A protein surface that mixes acidic and basic side chains with exposed backbone poses an awkward chemical problem: water already satisfies these groups, so a binder must replace the hydrogen bonds it displaces. The site considered here, on the CutA1 divalent ion tolerance protein from Desulfovibrionaceae, spread such groups across helices, strands and loops.

Target sequence: MSVTLVYITAGDAQEAREIGAELVMRHLAACVNIFDKMESMYWWEGEIKTASEVVLIAKTSPELVGKLTEAVKNLHSYDCPCVVALESKEGNEEFFKWVHSHTS

The binder was an antibody Fv, with residues numbered sequentially along each chain and not by an antibody scheme.

Starting design: VH: EVQLVQSGAEVKKPGSSVKVSCKASGGSSRVRLLSWVRQAPGQGLEWMGVIRASTGYTNYAQKFQGRVTITADESTSTAYMELSSLRSEDTAVYYCARYALFTGALAYWGQGTLVTVSS VL: NFMLTQPHSVSESPGKTVTISCTRSSGSIGDRKVQWYQQRPGSAPTTVIYEDDQRPSGVPDRFSGSIDSSSNSASLTISGLKTEDEADYYCQSPLNAPTRLVFGGGTKLTVL

Co-folded model of the target and the binder:
């Protein structure tokens, strides 16, 4: 039994809250963490650009990553949103059980 | 550079339907994430709906729910907007607009399609 | 959901500076990113500001965007006004689910 962390970026805090709430309400994630005040740096049109963005980390069952990713894409304001799954190897088994019980 | 080329102007009677096309060409010749926006004569911009071509997801403004259908065909890099049960108030220029990759901005706009609804 | 309110028109002389406001009716202006579009007569809109204050390539640096939390508004500022800046200007934000959009009513800029 493992849990997958899904790293998601959003354009603003309201988008992050709305995506996070929807994932939890649909049982696609057991919970989300929202980290406001994130600064992105990236290359665009030959320049380094910065943006003020928000990070979500969703905790879900590995089998739901596909459905979670599609939901995030459809809810997201970006054409190419950052949605990246990170597999866990070990952790607190009671927490893992709780995650699975809320994503079934 | 991406260009969005829309179908030509149309004259329609009340109660009929119109289907406007929007073809992506040039650099990135894909529909991707694309909205339709209309503008009645002398009026402002009005968002109608959006499609994410890769998933088929659509979302429509409540005003048009039940009358608008947005579709996409990535094999031809073309989006379509169909508006049914036309009224004289639907006389407008209809624009397609494609989102930027990494922002919520409408980065590329079609030239617009005038739809005139008259009896 | 919320509305974005713009003045119907503004005017100013060449070489001067104009500011076009975009006031959000409910919730905080800072909760959503604001875009600005320019529409010249007979033309499709083009982006002049995105993500509150960013300029696309090719947009002169005399165009700037800002957010004012105290008035719950966004602003487009155009300095060194030129006659070619005469156009309609629209602000835009996402609504609830971020794929839904709202435009302001538009502002006609006249350069006299």
């Amino acid at each position: 039994m493992s849990v997958t962390l899904v790293y998601i970026t959003a354009g603003d805090a309201q988008e992050a809250r709305e995506i996070g709430a929807e994932l939890v309400m649909r049982h696609l994630a057991a919970c989300v963490n929202i980290f406001d005040k994130m600064e992105s740096m990236y290359w665009w049109e030959g320049e380094i650009k910065t943006a003020s963005e928000v990070v979500l980390i969703a905790k879900t069952s590995p089998e739901l990553v596909g459905k979670l990713t599609e939901a995030v894409k459809n809810l997201h304001s970006y054409d190419c949103p950052c949605v990246v799954a990170l597999e866990s190897k070990e952790g607190n088994e009671e927490f893992f059980k709780w995650v699975h019980s809320h994503t079934s | 550079e991406v260009q969005l080329v829309q179908s030509g102007a149309e004259v329609k009677k009340p109660g009929s339907s119109v289907k406007v096309s929007c073809k992506a060409s040039g650099g990135s010749s894909r529909v991707r994430l694309l909205s339709w926006v209309r503008q009645a004569p002398g009026q402002g911009l009005e968002w109608m709906g959006v499609i994410r071509a890769s998933t088929g997801y659509t979302n429509y403004a409540q005003k048009f729910q039940g009358r608008v259908t947005i579709t996409a065909d990535e094999s031809t890099s073309t989006a379509y907007m169909e508006l049914s049960s036309l009224r004289s108030e639907d006389t407008a220029v209809y624009y397609c607009a494609r989102y930027a990759l990494f922002t919520g901005a409408l980065a590329y706009w079609g030239q617009g399609t005038l739809v005139t609804v008259s009896s | 959901n919320f509305m974005l309110t713009q003045p119907h028109s503004v005017s100013e002389s060449p070489g001067k500076t104009v500011t076009i406001s975009c006031t959000r009716s409910s919730g905080s202006i800072g909760d959503r990113k604001v875009q600005w579009y320019q529409q010249r007569p007979g033309s499709a809109p083009t982006t002049v500001i995105y993500e509150d204050d960013q300029r696309p390539s090719g947009v002169p640096d005399r165009f700037s965007g800002s957010i004012d939390s105290s008035s719950n508004s966004a602003s487009l500022t155009i300095s060194g006004l030129k006659t070619e800046d005469e156009a309609d200007y629209y602000c835009q934000s996402p609504l609830n689910a971020p794929t839904r959009l709202v435009f302001g009513g538009g502002t006609k800029l006249t350069v006299l």

Every structure here was modeled, so read each effect on binding as a prediction, not a measurement. Each mutant was built on the best design so far and compared with it.

The first mutant, heavy-chain R52Y+T55Q, was predicted to impair binding severely. In the starting CDR-H2 loop, Arg52 lay against target Lys73 and hydrogen-bonded to the backbone of Lys73, Tyr78 and Asp79, while heavy-chain Thr55 hydrogen-bonded to target Asn74. Arginine can donate to several carbonyl oxygens at once, which a tyrosine hydroxyl cannot match. That was a plausible cause, but the mutant could not be placed reliably on the target, and either swap might have contributed. Neither was kept.

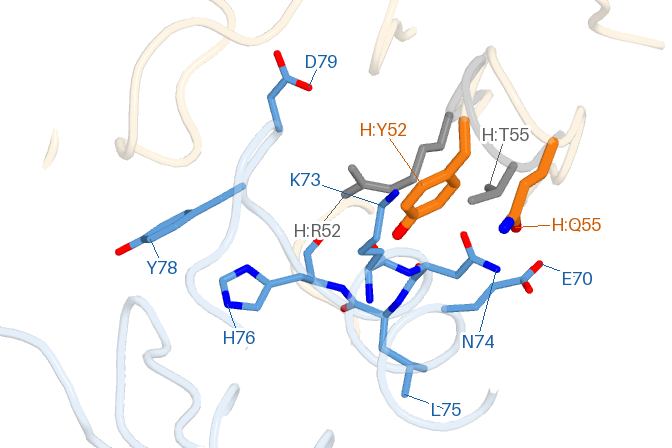
Heavy-chain R52Y+T55Q laid onto the earlier pose near target Lys73, Asn74, Tyr78 and Asp79, with old side chains gray, new ones orange and target residues blue. Dashes in these pictures mark polar contacts in a single prediction; the discussion ignores those that don't recur across predictions.

Heavy-chain R32H+R52N was also far less likely to bind, by the model. Arg32, in CDR-H1, had formed a salt bridge with target Asp79, so both replaced arginines had engaged the same acidic residue. Histidine is mostly neutral, and asparagine was probably too short to span the backbone groups that heavy-chain Arg52 had reached. No dependable pose emerged to show new contacts.

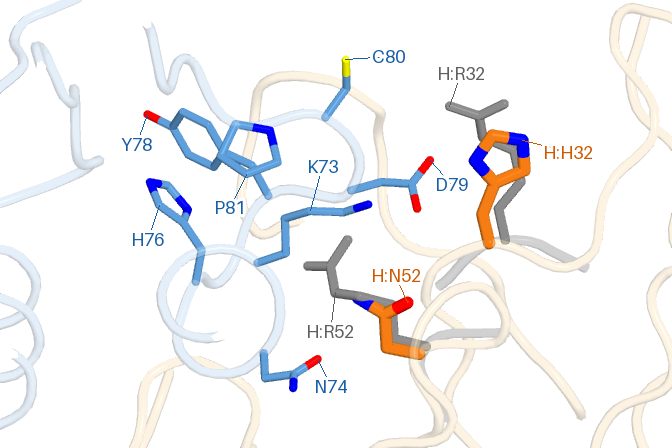
Heavy-chain R32H+R52N with target Lys73, Tyr78, Asp79 and their neighbors.

Light-chain D31N+T99I left predicted binding about the same. In CDR-L1, Asp31 had rested against target Gln14, which asparagine only grazed. In CDR-L3, isoleucine settled against target His76, which threonine had hardly reached. Elsewhere, heavy-chain Leu33 gained a backbone hydrogen bond to target Asp79, but light-chain Arg32 lost its salt bridge to target Glu18, and light-chain Pro98 lost its packing against target Glu15 and Ser77. Gains and losses may have cancelled, and the starting design stayed in place.

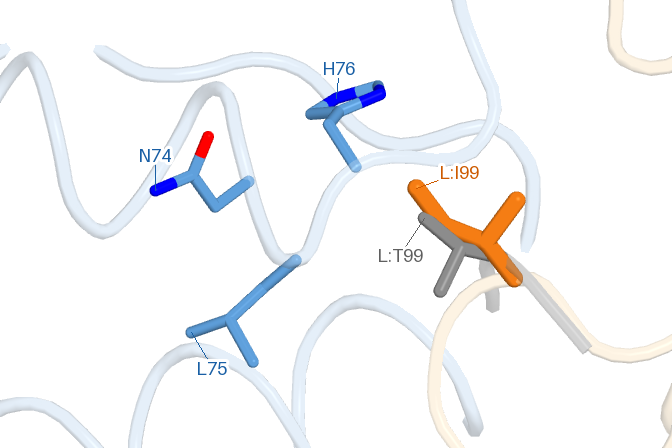
Light-chain T99I beside target Asn74, Leu75 and His76.

The single swap light-chain K33Y was disfavored by the calculation. This CDR-L1 lysine had donated a hydrogen bond to the backbone of target Ser52. A rigid aromatic ring may have fitted poorly where a slender, flexible amine had reached in, although the mutant's placement was too uncertain to confirm this.

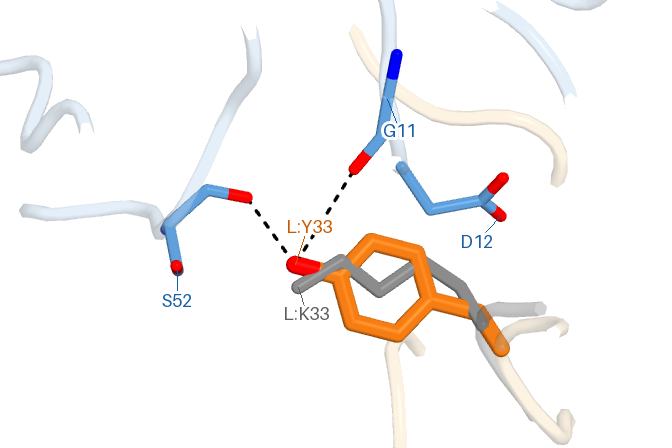
Light-chain K33Y with target Gly11, Asp12 and Ser52.

Heavy-chain R52Y+A100D was a much poorer predicted binder, and it yielded no trustworthy pose. Besides removing the arginine's hydrogen bonds, it put a carboxylate in CDR-H3 where alanine had just brushed target Asp79. Repulsion between the two acids could have added to the damage, but the paired swaps left that unresolved.

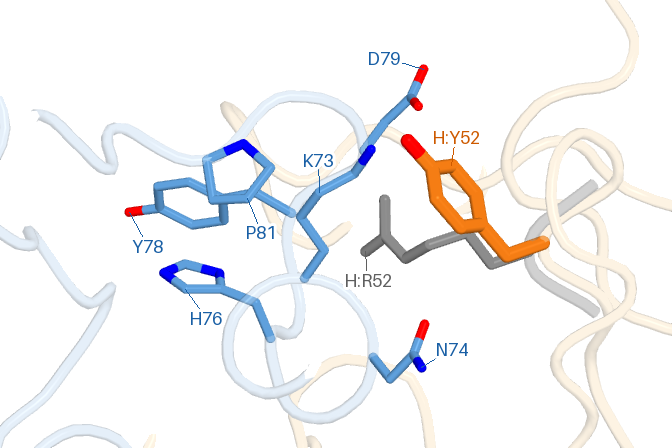
Heavy-chain R52Y laid onto the earlier pose, near target Lys73, His76, Tyr78 and Asp79.

Light-chain R32G was predicted to diminish binding sharply. From CDR-L1, the arginine had formed salt bridges with target Asp12 and Glu18 and leaned against Gln14. Glycine offered neither charge nor a side chain, and the model found no convincing arrangement for the complex. Because this swap stood alone, it tied the loss to one position, probably through the missing partner for the acidic patch, though extra loop flexibility could also have mattered.

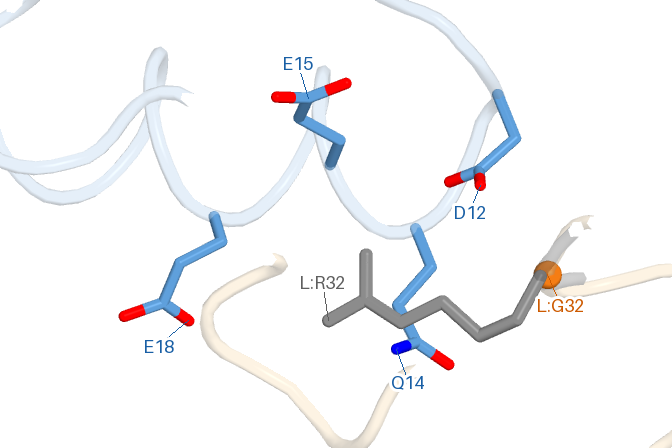
Light-chain R32G with target Asp12, Gln14, Glu15 and Glu18.

The calculation strongly disfavored heavy-chain L33T+L101T. Both leucines, in CDR-H1 and CDR-H3 respectively, had packed against target Asp79, and the backbone of Leu101 had hydrogen-bonded to that of target Asp79 and Cys80. Threonine is shorter, more polar and branched close to the backbone, so it may have disturbed both packing and loop shape. The mutant's own contacts could not be established.

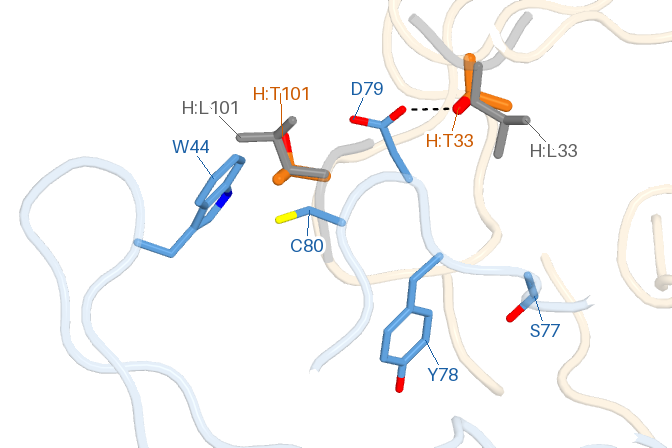
Heavy-chain L33T+L101T near target Trp44, Asp79 and Cys80.

Heavy-chain S54D + light-chain P98G was predicted to improve binding. The CDR-H2 serine had scarcely met target Lys73, whereas aspartate formed a salt bridge with it. In CDR-L3, glycine gave up the proline's packing against target Glu15 and Ser77 and only skimmed Asn74 and Leu75. The new charge pair was the more visible explanation, but a freer loop might also have helped. Both swaps were carried forward in the best design so far.

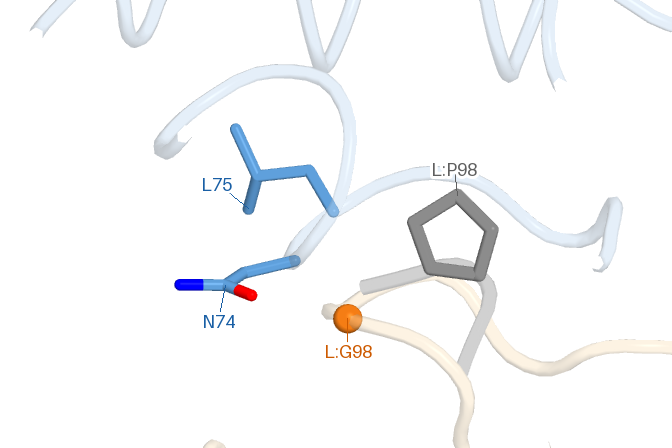
Light-chain P98G near target Asn74 and Leu75, with the earlier binder laid onto the mutant's pose.

Heavy-chain R52L + light-chain D31S made binding far less likely, by the model, and left the pose undetermined. Leucine has no side-chain donors to replace the arginine's bonds to the target backbone, and serine offered less bulk where aspartate had met target Gln14. Tyrosine, asparagine and leucine at heavy-chain position 52 had now all accompanied large losses. The pattern suggested a need for arginine, although every such mutant had carried a second swap.

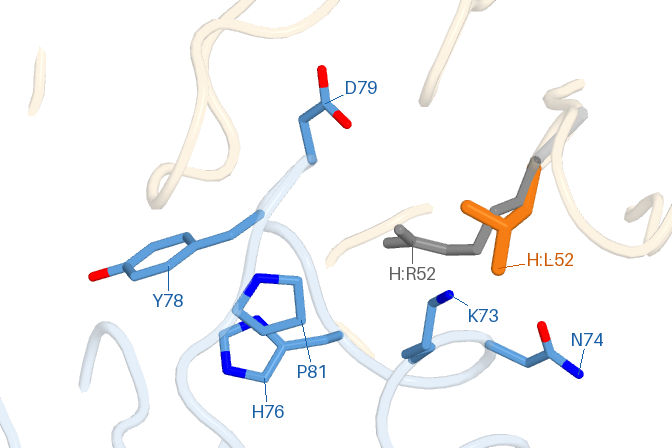
Heavy-chain R52L laid onto the earlier pose, beside target Lys73, His76, Tyr78 and Asp79.

Light-chain S57G made no appreciable difference to predicted binding. This CDR-L2 position had only glancing contact with target Glu45 as either serine or glycine, so there was apparently little to lose by removing the side chain. Serine was retained.

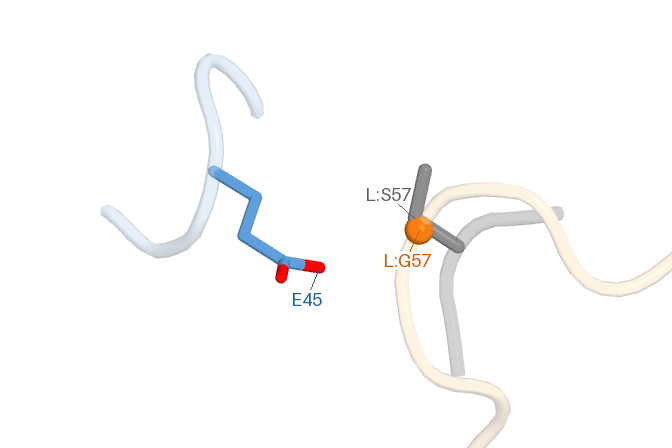
Light-chain S57G beside target Glu45.

Heavy-chain Y99R+T103S was a better predicted binder. In CDR-H3, Tyr99 had made only marginal contact with target Ser77 and Asp79, while arginine hydrogen-bonded to the backbone of Ser77. Heavy-chain position 103 stayed at the fringe of target Ser77 and Tyr78 with either side chain. Another donor for this target loop seemed the likelier source of the gain, though the swaps were not tested separately. Both joined the best design so far.

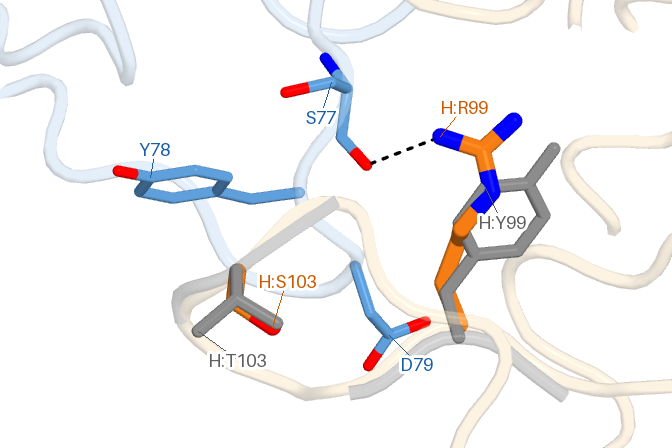
Heavy-chain Y99R+T103S with target Ser77, Tyr78 and Asp79.

Light-chain R32N+N96E was predicted to impair binding. Asn32 lay against target Asp12 and Gln14 but lacked the arginine's salt bridges, and Glu96 in CDR-L3, like the asparagine before it, only edged target Gln14 and Glu18. Light-chain Asp31 gained a backbone hydrogen bond with target Gln14 and a salt bridge with Arg17, evidently without compensating. Removing a positive charge and adding a negative one probably suited this acidic patch poorly.

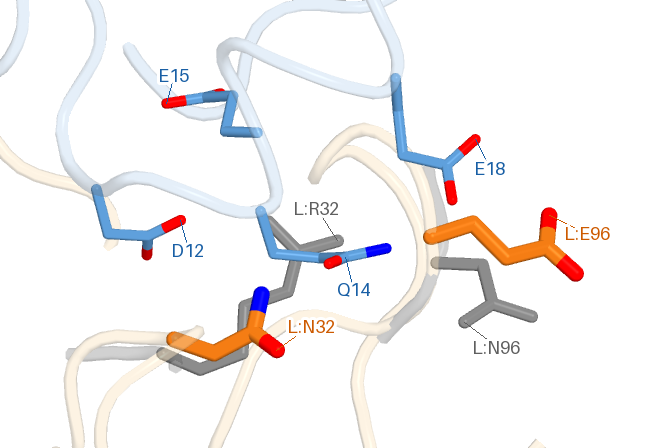
Light-chain R32N+N96E with target Asp12, Gln14, Glu15 and Glu18.

With heavy-chain R32N+L101F, predicted binding was essentially unchanged. Asn32 replaced the salt bridge to target Asp79 with a hydrogen bond. Phe101 reproduced the contacts that leucine had by then, packing against target Trp44, Asp79 and Cys80 and pairing with the Cys80 backbone. Heavy-chain Leu33 lost its packing against target Asp79, while heavy-chain Arg98 gained a salt bridge to it, suggesting that another arginine could supply the charge. The swaps were not adopted.

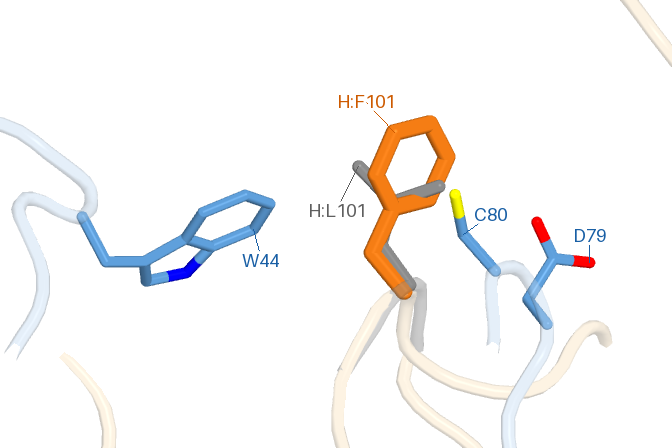
Heavy-chain L101F with target Trp44, Asp79 and Cys80.

Heavy-chain L101F + light-chain K33T was less likely to bind, by the model. Phenylalanine kept the contacts with target Trp44 and Cys80 but this time no longer packed against Asp79. Threonine preserved a hydrogen bond from its own backbone to target Asp12, yet lost the lysine's packing there and its bond to the Ser52 backbone. Since L101F had appeared in a neutral mutant, suspicion fell mainly on the shortened light-chain residue.

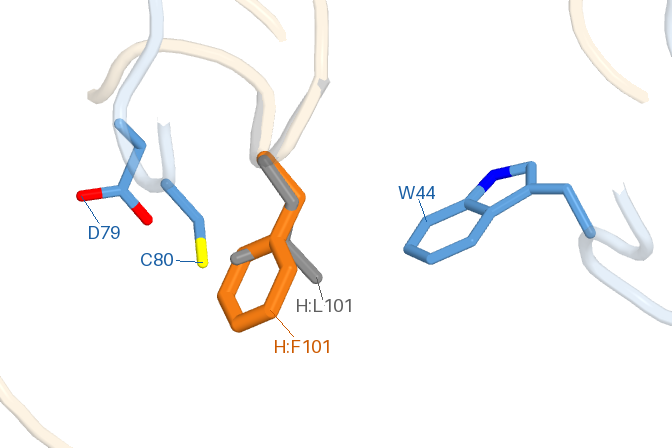
Heavy-chain L101F in this mutant, beside target Trp44, Asp79 and Cys80.

Light-chain R32K+G98T was a poorer predicted binder. Lysine held on to target Asp12 and Gln14 but lacked the salt bridge to Glu18. Threonine, where glycine had made little contact, packed against target Glu15 and Ser77 and hydrogen-bonded to Glu15 and the Leu75 backbone. The contacts did not fully explain the result, as the Glu18 bridge had vanished earlier without a net cost. Lysine may have been an imperfect substitute for arginine, or threonine may have strained the loop.

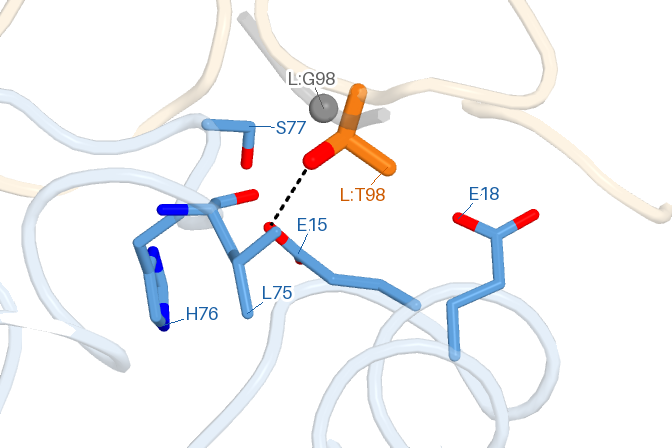
Light-chain G98T near target Glu15, Leu75 and Ser77.

Heavy-chain F102I + light-chain K33Y was predicted to diminish binding greatly, and no reliable complex was obtained. The CDR-H3 phenylalanine had rested on target Cys80, while the lysine had engaged target Asp12 and Ser52. K33Y alone had been less damaging, which hinted that the flat ring of heavy-chain Phe102 mattered too, although that comparison came from a different parent design.

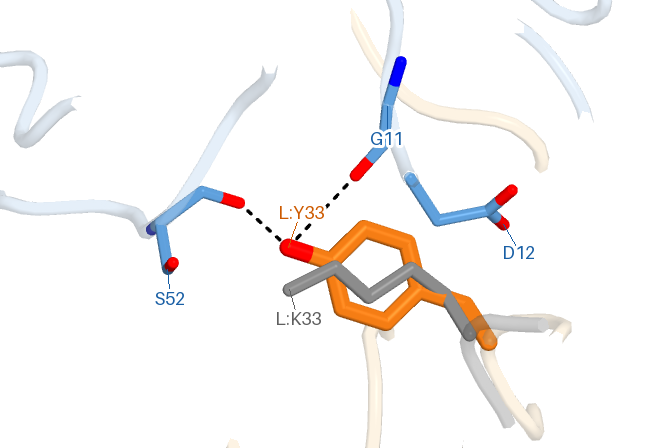
Light-chain K33Y beside target Gly11, Asp12 and Ser52.

Heavy-chain R32G was predicted to boost binding, and it was kept. Glycine surrendered the arginine's salt bridge and packing with target Asp79, but heavy-chain Arg30 formed a bridge in its place. Heavy-chain Arg52 also gained a hydrogen bond to the backbone of target His76, while heavy-chain Leu101 stopped packing against Asp79. Removing the side chain may have let neighboring arginines settle more favorably, with a freedom that asparagine had not provided.

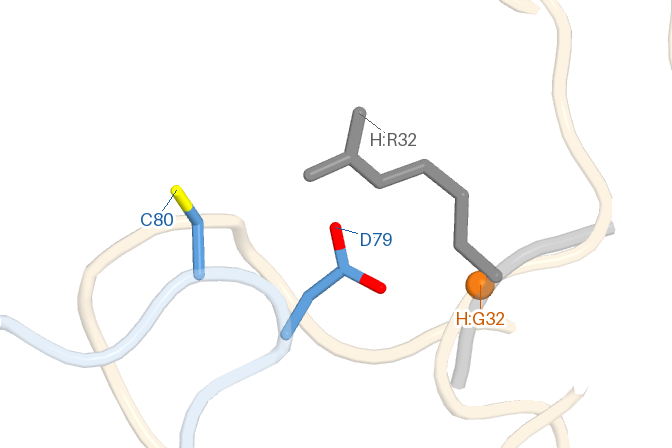
Heavy-chain R32G with target Asp79 and Cys80.

That mutant was the best design overall and a far better predicted binder than the start, with a confidently modeled interface. It carried heavy-chain R32G+S54D+Y99R+T103S and light-chain P98G.

Final design: VH: EVQLVQSGAEVKKPGSSVKVSCKASGGSSRVGLLSWVRQAPGQGLEWMGVIRADTGYTNYAQKFQGRVTITADESTSTAYMELSSLRSEDTAVYYCARRALFSGALAYWGQGTLVTVSS VL: NFMLTQPHSVSESPGKTVTISCTRSSGSIGDRKVQWYQQRPGSAPTTVIYEDDQRPSGVPDRFSGSIDSSSNSASLTISGLKTEDEADYYCQSPLNAGTRLVFGGGTKLTVL

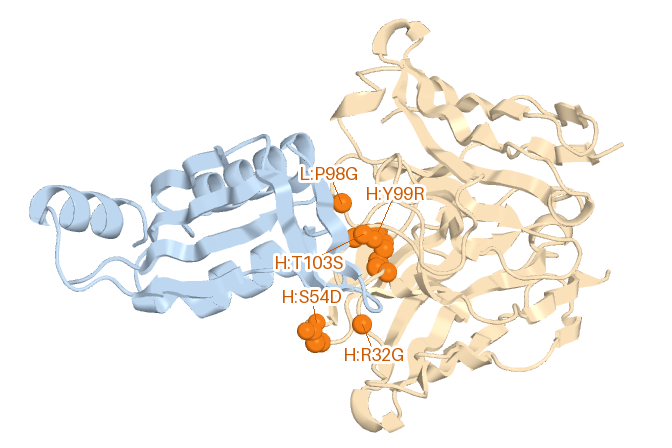
The whole final complex, with the target pale blue, the binder pale orange and side chains that differ from the start as orange spheres.

Taken together, the predictions favored a binder that offered hydrogen-bond donors to the target backbone from Lys73 to Asp79, through heavy-chain Arg52 and Arg99. They favored positive charge beside target Asp79, finally supplied by heavy-chain Arg30 and Arg98, with glycine at position 32. On the adjoining helix, acidic heavy-chain Asp54 paired with target Lys73, while heavy-chain Thr55 and Tyr57 covered target Asn74. Sizeable hydrophobic side chains were preferred at heavy-chain positions 33, 101 and 102, around target Asp79, Cys80 and Trp44.

In the light chain, the predictions favored long, basic side chains: Arg32 against target Asp12 and Gln14, and Lys33 reaching the target's Ser52 backbone. Light-chain Ser57 bonded to target Glu45 in the final model, though it had earlier seemed dispensable. The changes to avoid, with the caution that several were seen only in pairs, were replacing heavy-chain Arg52 or either of those light-chain bases, shrinking the hydrophobic residues, and adding acids near target Asp79 or Glu18.